The binder covers a largely nonpolar surface of phosphatidylethanolamine-binding protein, where a proline-rich stretch near the start of the chain meets a helix near its end, bordered by loops with exposed backbone and a few charges.

The target sequence is: MTARIPLPYDFLPPVPAFELRSADLVDGATMPDEHVHARGNASPQLAWSGFPAGTRSFAVTCYDPDAPTAAGWWHWLAVNLPAEVTELPRGAGADDGGLPGGAFHVRNDFPGHRYDGAAPPPGPAHRYVFVVHALDVPALEVGPDTPAAQVGFHLTAHALGRAVLTVEYQSAP

The starting design, a 78-residue minibinder that meets the target with two helices and the loop between them, is: SELLDAEEKELRKEREAGQEKMIEVIAEARAEAAEAGGDAPVKFSKEQSKKLMQAFVIVQGFVEFLAFRTRVEAAEQQ

The two are predicted to dock like this:
Amino acid sequence: MTARIPLPYDFLPPVPAFELRSADLVDGATMPDEHVHARGNASPQLAWSGFPAGTRSFAVTCYDPDAPTAAGWWHWLAVNLPAEVTELPRGAGADDGGLPGGAFHVRNDFPGHRYDGAAPPPGPAHRYVFVVHALDVPALEVGPDTPAAQVGFHLTAHALGRAVLTVEYQSAP
Amino acid sequence: SELLDAEEKELRKEREAGQEKMIEVIAEARAEAAEAGGDAPVKFSKEQSKKLMQAFVIVQGFVEFLAFRTRVEAAEQQ
């Protein structure tokens, strides 16, 4: 098996894992066409449980570590989900209107304030790493145009736990 | 490759120190929030934020180095 780029979480302060499930995605499997950028481009249904006591809010991200850039490619950054929210329906990532409460999207790398699905160049499969971050504050001090790297810093600084679900997608070589 | 092995070893040491610094600063801020009351949000002072950011950048740099190395090794296998 060819060596893969390690995820940044392997080298950041460790936090407990919790469960992330999806009606649309299977961990380790191929991303269905419904969720691929050039096809359906809908965010998947996500549900999570088992997060640490003291969680004050959640963020949901999708990140491609295999993109041929110096910093990967951020597909989805939704922040400030209320602590009572433990599920997002399919398509919640279309715009801020699909998000509960005061939650909102931070600009992704396409750019856009939404979910944008897998769009790897022809060649090897890329990973699309969905993460639900359990956070120790009710709201991160970020805005809709905060650079994704700075959002990543805030997520790291406030993380109590992470739930991870990874899928892959390959555009034909 | 021996040059990349030496660079990786040095960057890994820096990464380990950065991770330890972040753990320390985060624990400090959480203890301060707990002392301020059970509902107080975790906040970082300017000094704490600077230390966290410096450490975070070091860790991210190591991840970027590993990404670079993985691509170079994949290209050499072709």

All structures and outcomes here are computed rather than measured, and real binding may differ.

Binder Phe62, in the second helix, rests against target Phe11. Could you check whether F62M gives the target a stronger predicted partner than the starting design?

No, a far weaker one is predicted. Met62 still reaches Phe11, but binder Arg15 loses its hydrogen bond to that residue's backbone. A flexible chain probably supports this spot less well than a rigid aromatic ring.

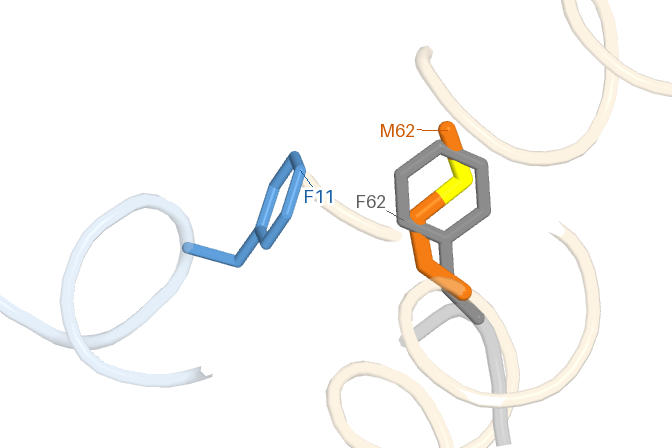
F62M beside target Phe11, with the old side chain gray, the new one orange and the target residue blue. These views use one predicted model apiece and draw its polar contacts as dashes; the text goes by what most predictions agree on, which may be fewer bonds.

Binder Ile26 touches target Ala157, Val42 touches target Asp136 and His158, Leu52 target Phe153, and Thr70 target Ile5. Together, I26F, V42N, L52M and T70M would impair recognition. True?

True, predicted recognition suffers badly. Phe26, Met52 and Met70 all reach additional target residues, while Asn42 hydrogen-bonds to the Asp136 backbone but leaves His158. Binder Arg15 loses its backbone bond, and binder Gln19 shifts from target Leu12 to Phe11. Added bulk may displace the first helix, though no single substitution can be blamed.

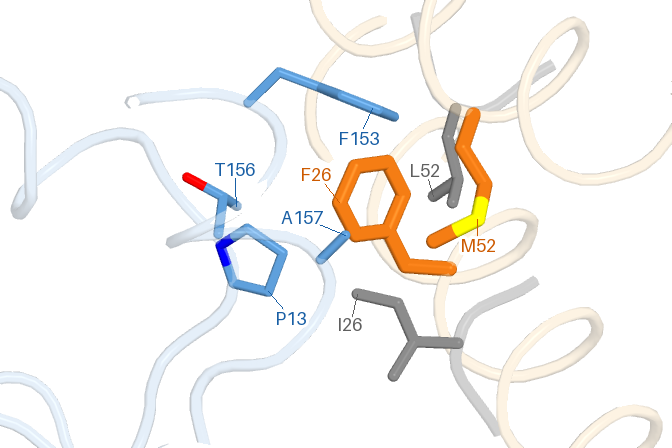
I26F and L52M near target Pro13, Phe153, Thr156 and Ala157.

Binder Leu66, in the second helix, lies against target Pro6 and Phe11. In your opinion, does L66I push predicted affinity up or down?

Neither direction, it seems. Ile66 keeps Pro6 and lets go of Phe11, suggesting that this position's contact with the ring is dispensable.

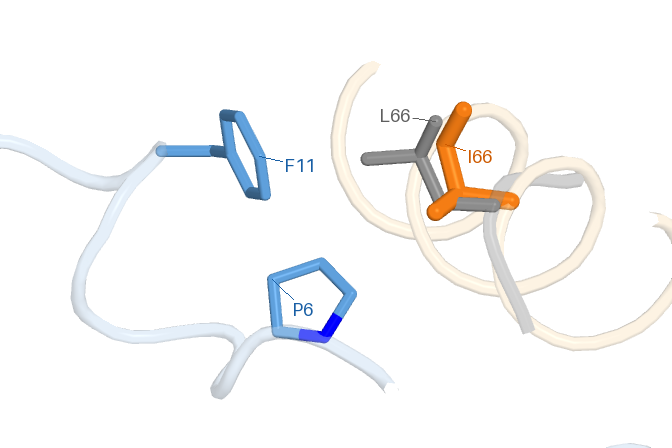
L66I beside target Pro6 and Phe11.

Pro41, in the binder's loop, only grazes target Val137 and Pro138. Suppose you are deciding whether to order the P41I mutant: is it expected to bind better or worse than the running best?

Neither; predicted binding is about the same. Ile41 settles against both residues, but extra nonpolar contact at this edge apparently adds little. The starting design remains the running best.

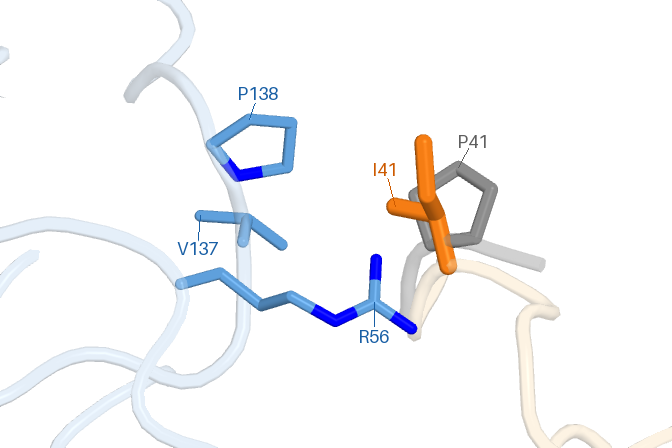
P41I near target Arg56, Val137 and Pro138.

Binder Met22 and Ile26, in the first helix, touch target Pro13 and Ala157 respectively; Val42 meets target Asp136 and His158, and Leu52 target Phe153. Would a mutant with M22S, I26F, V42I and L52V outcompete the running best?

No, it is predicted to lose by a wide margin. Its placement on the target is too uncertain to describe new contacts. Shrinking two nonpolar side chains while enlarging others could spoil the fit.

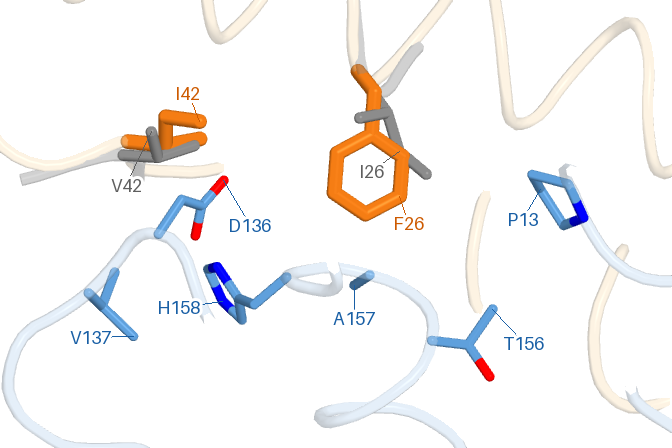
I26F and V42I, laid onto the earlier design's pose, near target Pro13, Asp136, Ala157 and His158.

Binder Gln60, in the second helix, scarcely reaches target Pro8. How is binding affected by Q60M?

Positively, according to the prediction. Met60 lies against target Pro8 and Leu12, and binder Met22 gains contact with target Thr156. Methionine probably suits this greasy patch better than a polar amide of similar length. Q60M is carried forward in the new running best.

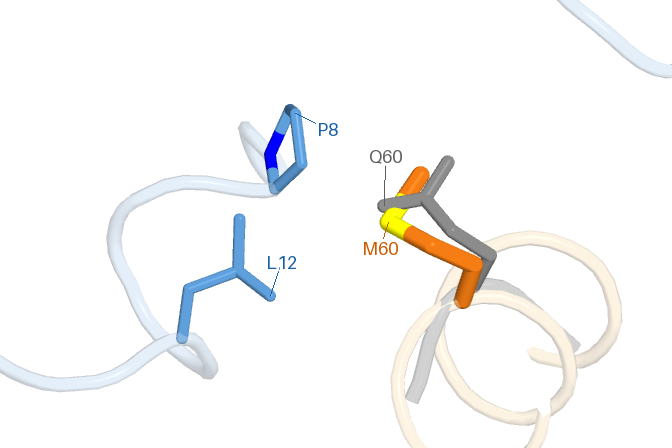
Q60M beside target Pro8 and Leu12.

Binder Met53, in the second helix, leans on target Phe153. Could you check whether M53Y makes a stronger predicted partner than the running best?

No, an equivalent one is predicted, so Met53 stays. Tyr53 touches the same ring, and an aromatic side chain seems to offer no advantage here.

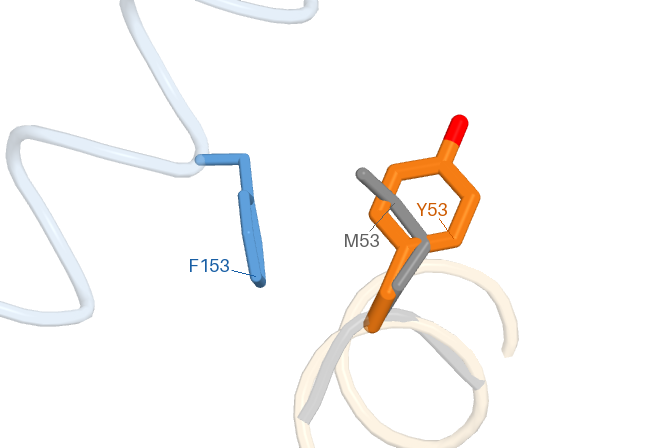
M53Y beside target Phe153.

Binder Arg30 forms a salt bridge with target Asp136 and a hydrogen bond to the target's Ala159 backbone. Binder Phe56 nestles among target Leu12, Gly152, Phe153 and Thr156, Glu64 skims target Ala70, and Leu66 touches target Pro6 and Phe11. Combining R30N, F56N, E64L and L66Y would impair recognition. True?

True, predicted recognition is severely impaired, and no reliable bound arrangement emerges. Asparagine can supply neither arginine's charge and reach nor phenylalanine's broad nonpolar face. Either loss is a plausible cause, although the other substitutions may contribute.

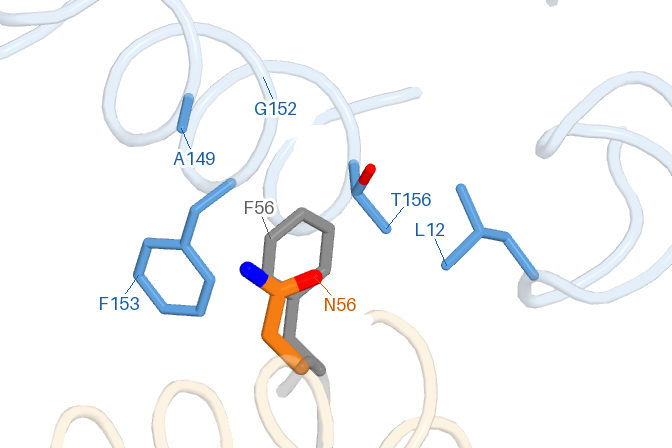
F56N, laid onto the earlier design's pose, among target Leu12, Ala149, Gly152, Phe153 and Thr156.

Binder Arg15 touches target Phe11 and bonds to its backbone. In the second helix, Val59 meets target Phe11 and Leu12, Glu64 skims target Ala70, and Ala67 touches target Ile5. Would you say that R15M, V59I, E64R and A67K together push predicted affinity up or down?

Up, in the prediction, and all four join the running best. Met15 and Ile59 keep their predecessors' nonpolar partners, and Arg64 rests on Ala70. Lys67 retains Ile5 and hydrogen-bonds to the backbone of target Pro65, Ala67 and Thr69. Binder Gln19 leaves target Leu12 to take over the Phe11 backbone bond, binder Met60 also leaves Leu12, and binder Arg71 gains target Pro68. Snugger packing around Phe11 or the new loop contacts could explain the gain, but this mutant cannot separate them.

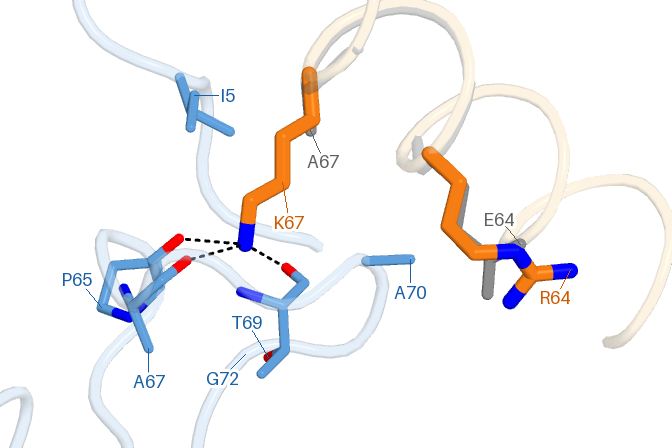
A67K and E64R near target Ile5, Pro65, Ala67, Thr69 and Ala70.

Binder Arg64 now rests on target Ala70. If you were weighing an order for the R64Q mutant, would you expect better or worse binding than the running best?

Neither; computed binding is much the same, and Arg64 stays. Gln64 hydrogen-bonds to the Ala70 backbone instead, so a positive charge here appears unnecessary.

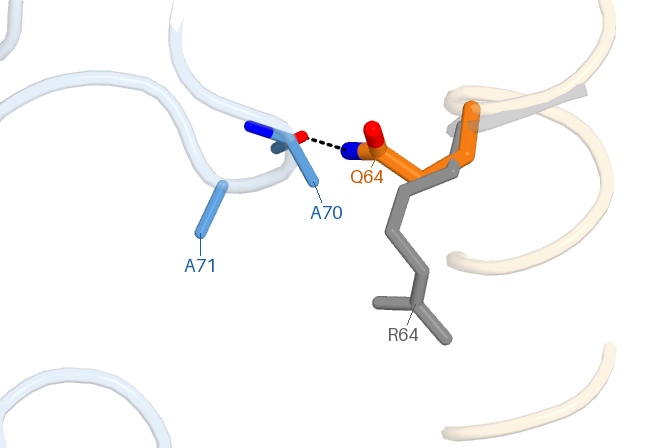
R64Q beside target Ala70 and Ala71.

Binder Met15 touches target Phe11, Arg30 holds target Asp136 and Ala159, and Met53 meets target Phe153. Binder Arg71 lies against target Pro68 and bonds to the backbone of target Ala67 and Thr69. Would a mutant with M15R, R30K, M53V and R71M outcompete the running best?

No, it is expected to lose heavily. Arg15 regains its backbone bond and Val53 keeps Phe153, but Lys30 loses both the salt bridge and the hydrogen bond, and Met71 finds no lasting contact. Binder Ile26 and Leu66 also slip off target Ala157 and Pro6, respectively. Losing the arginines' polar contacts is a likely cause, though neither is tested alone.

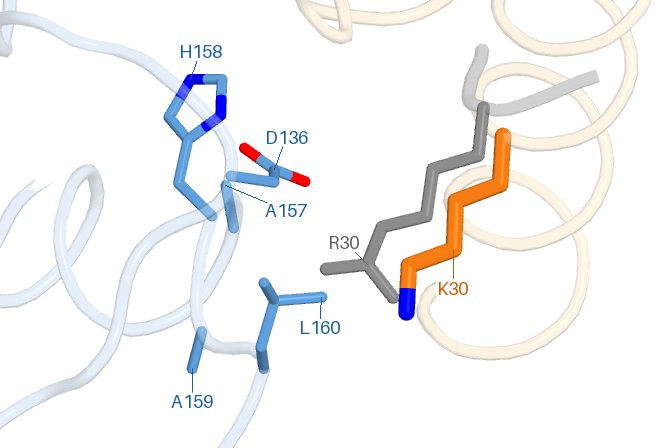
R30K near target Asp136, Ala159 and Leu160.

Asp39, in the binder's loop, hydrogen-bonds through its backbone to target Arg56. How is binding affected by D39A?

It isn't, really, in the prediction, and Asp39 stays. Ala39 makes the same bond, presumably because a main-chain contact does not need the acidic side chain.

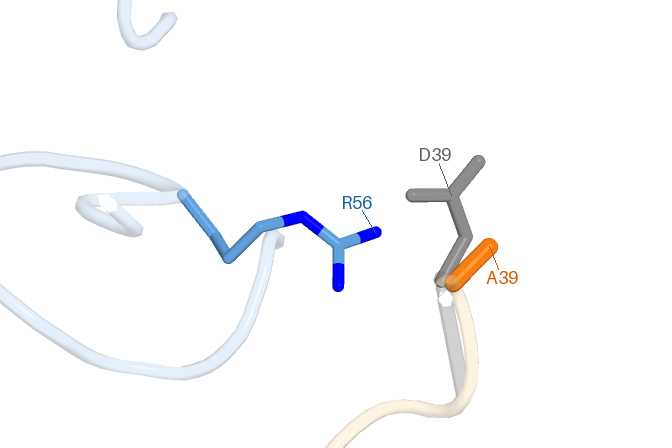
D39A beside target Arg56.

Binder Met22 touches target Pro13 and Thr156, Arg30 holds target Asp136 and Ala159, Arg64 meets target Ala70, and Lys67 spans target Ile5 and the loop backbone. Could you check whether M22T, R30H, R64Y and K67F together give a stronger predicted partner than the running best?

No, a much weaker one is predicted, with no dependable placement on the target. His30 is probably too short and too weakly charged to replace arginine, and the new rings may crowd the target loop, but the individual effects are unknown.

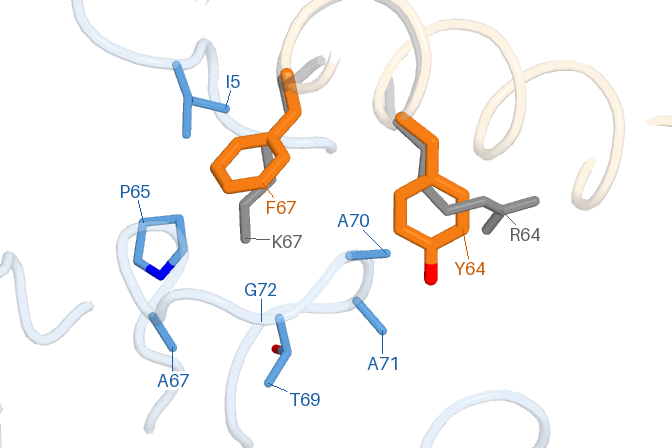
K67F and R64Y, laid onto the earlier design's pose, near target Ile5, Pro65, Ala67, Thr69 and Ala70.

Binder Lys67 touches target Ile5 and bonds to the backbone of target Pro65, Ala67 and Thr69. On its own, K67A would impair recognition. True?

Not true; predicted recognition stays steady, and Lys67 is retained. The alanine keeps only Ile5, so the contacts alone do not explain the result. Perhaps lysine's hydrogen bonds merely repay the cost of taking its charge out of water.

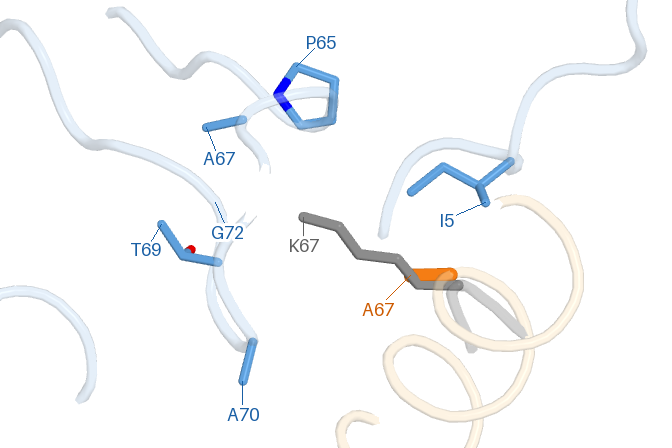
K67A near target Ile5, Pro65, Ala67 and Thr69.

Binder Leu66 still lies against target Pro6 and Phe11. What is your view: does L66T push predicted affinity up or down?

Neither way, it appears, so Leu66 stays. Thr66 keeps only Pro6, while binder Arg71 gains a bond to the backbone of target Asp66. As with isoleucine, reaching Phe11 from here seems optional.

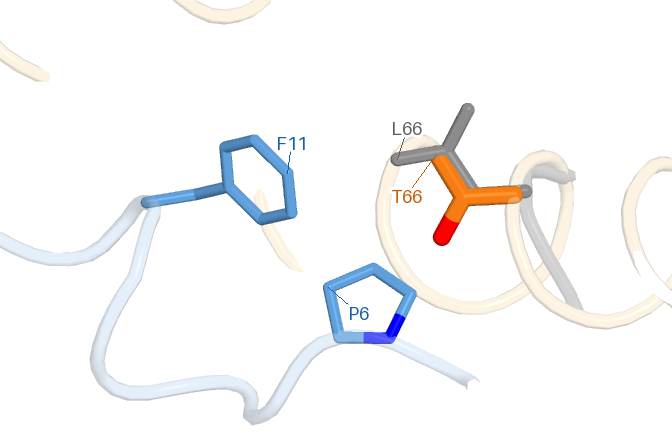
L66T beside target Pro6 and Phe11.

The best design overall carries R15M, V59I, Q60M, E64R and A67K. It is predicted to bind better than the start, with a confidently modelled interface.

Its sequence is: SELLDAEEKELRKEMEAGQEKMIEVIAEARAEAAEAGGDAPVKFSKEQSKKLMQAFVIIMGFVRFLKFRTRVEAAEQQ

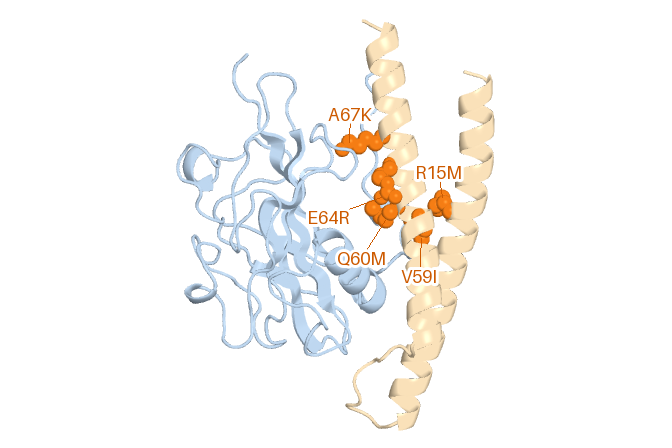
The whole final complex, with the target pale blue, the binder pale orange and side chains that differ from the start as orange spheres.

The predictions favor a binder that covers target Pro8, Phe11 and Leu12 with nonpolar side chains. The clearest evidence is for phenylalanine over methionine at binder position 62 and methionine over glutamine at 60; Met15 and Ile59 are supported only as part of a group. Binder Met22, Ile26, Val42, Leu52 and Phe56 extend that cover over target Pro13 and the helix around Phe153. At either end, binder Arg30 pairs with target Asp136 and binder Arg71 bonds to loop backbone. These residues look worth keeping, although they are only ever changed in combination.

The predictions are more tolerant at binder positions 39, 41, 53, 64, 66 and 67, where the single substitutions tried make little difference, even when contacts come or go. They disfavor replacing the binder's Phe62 ring with a flexible chain, as well as combinations that resize the nonpolar face, make it polar, or remove the arginines at 30 and 71.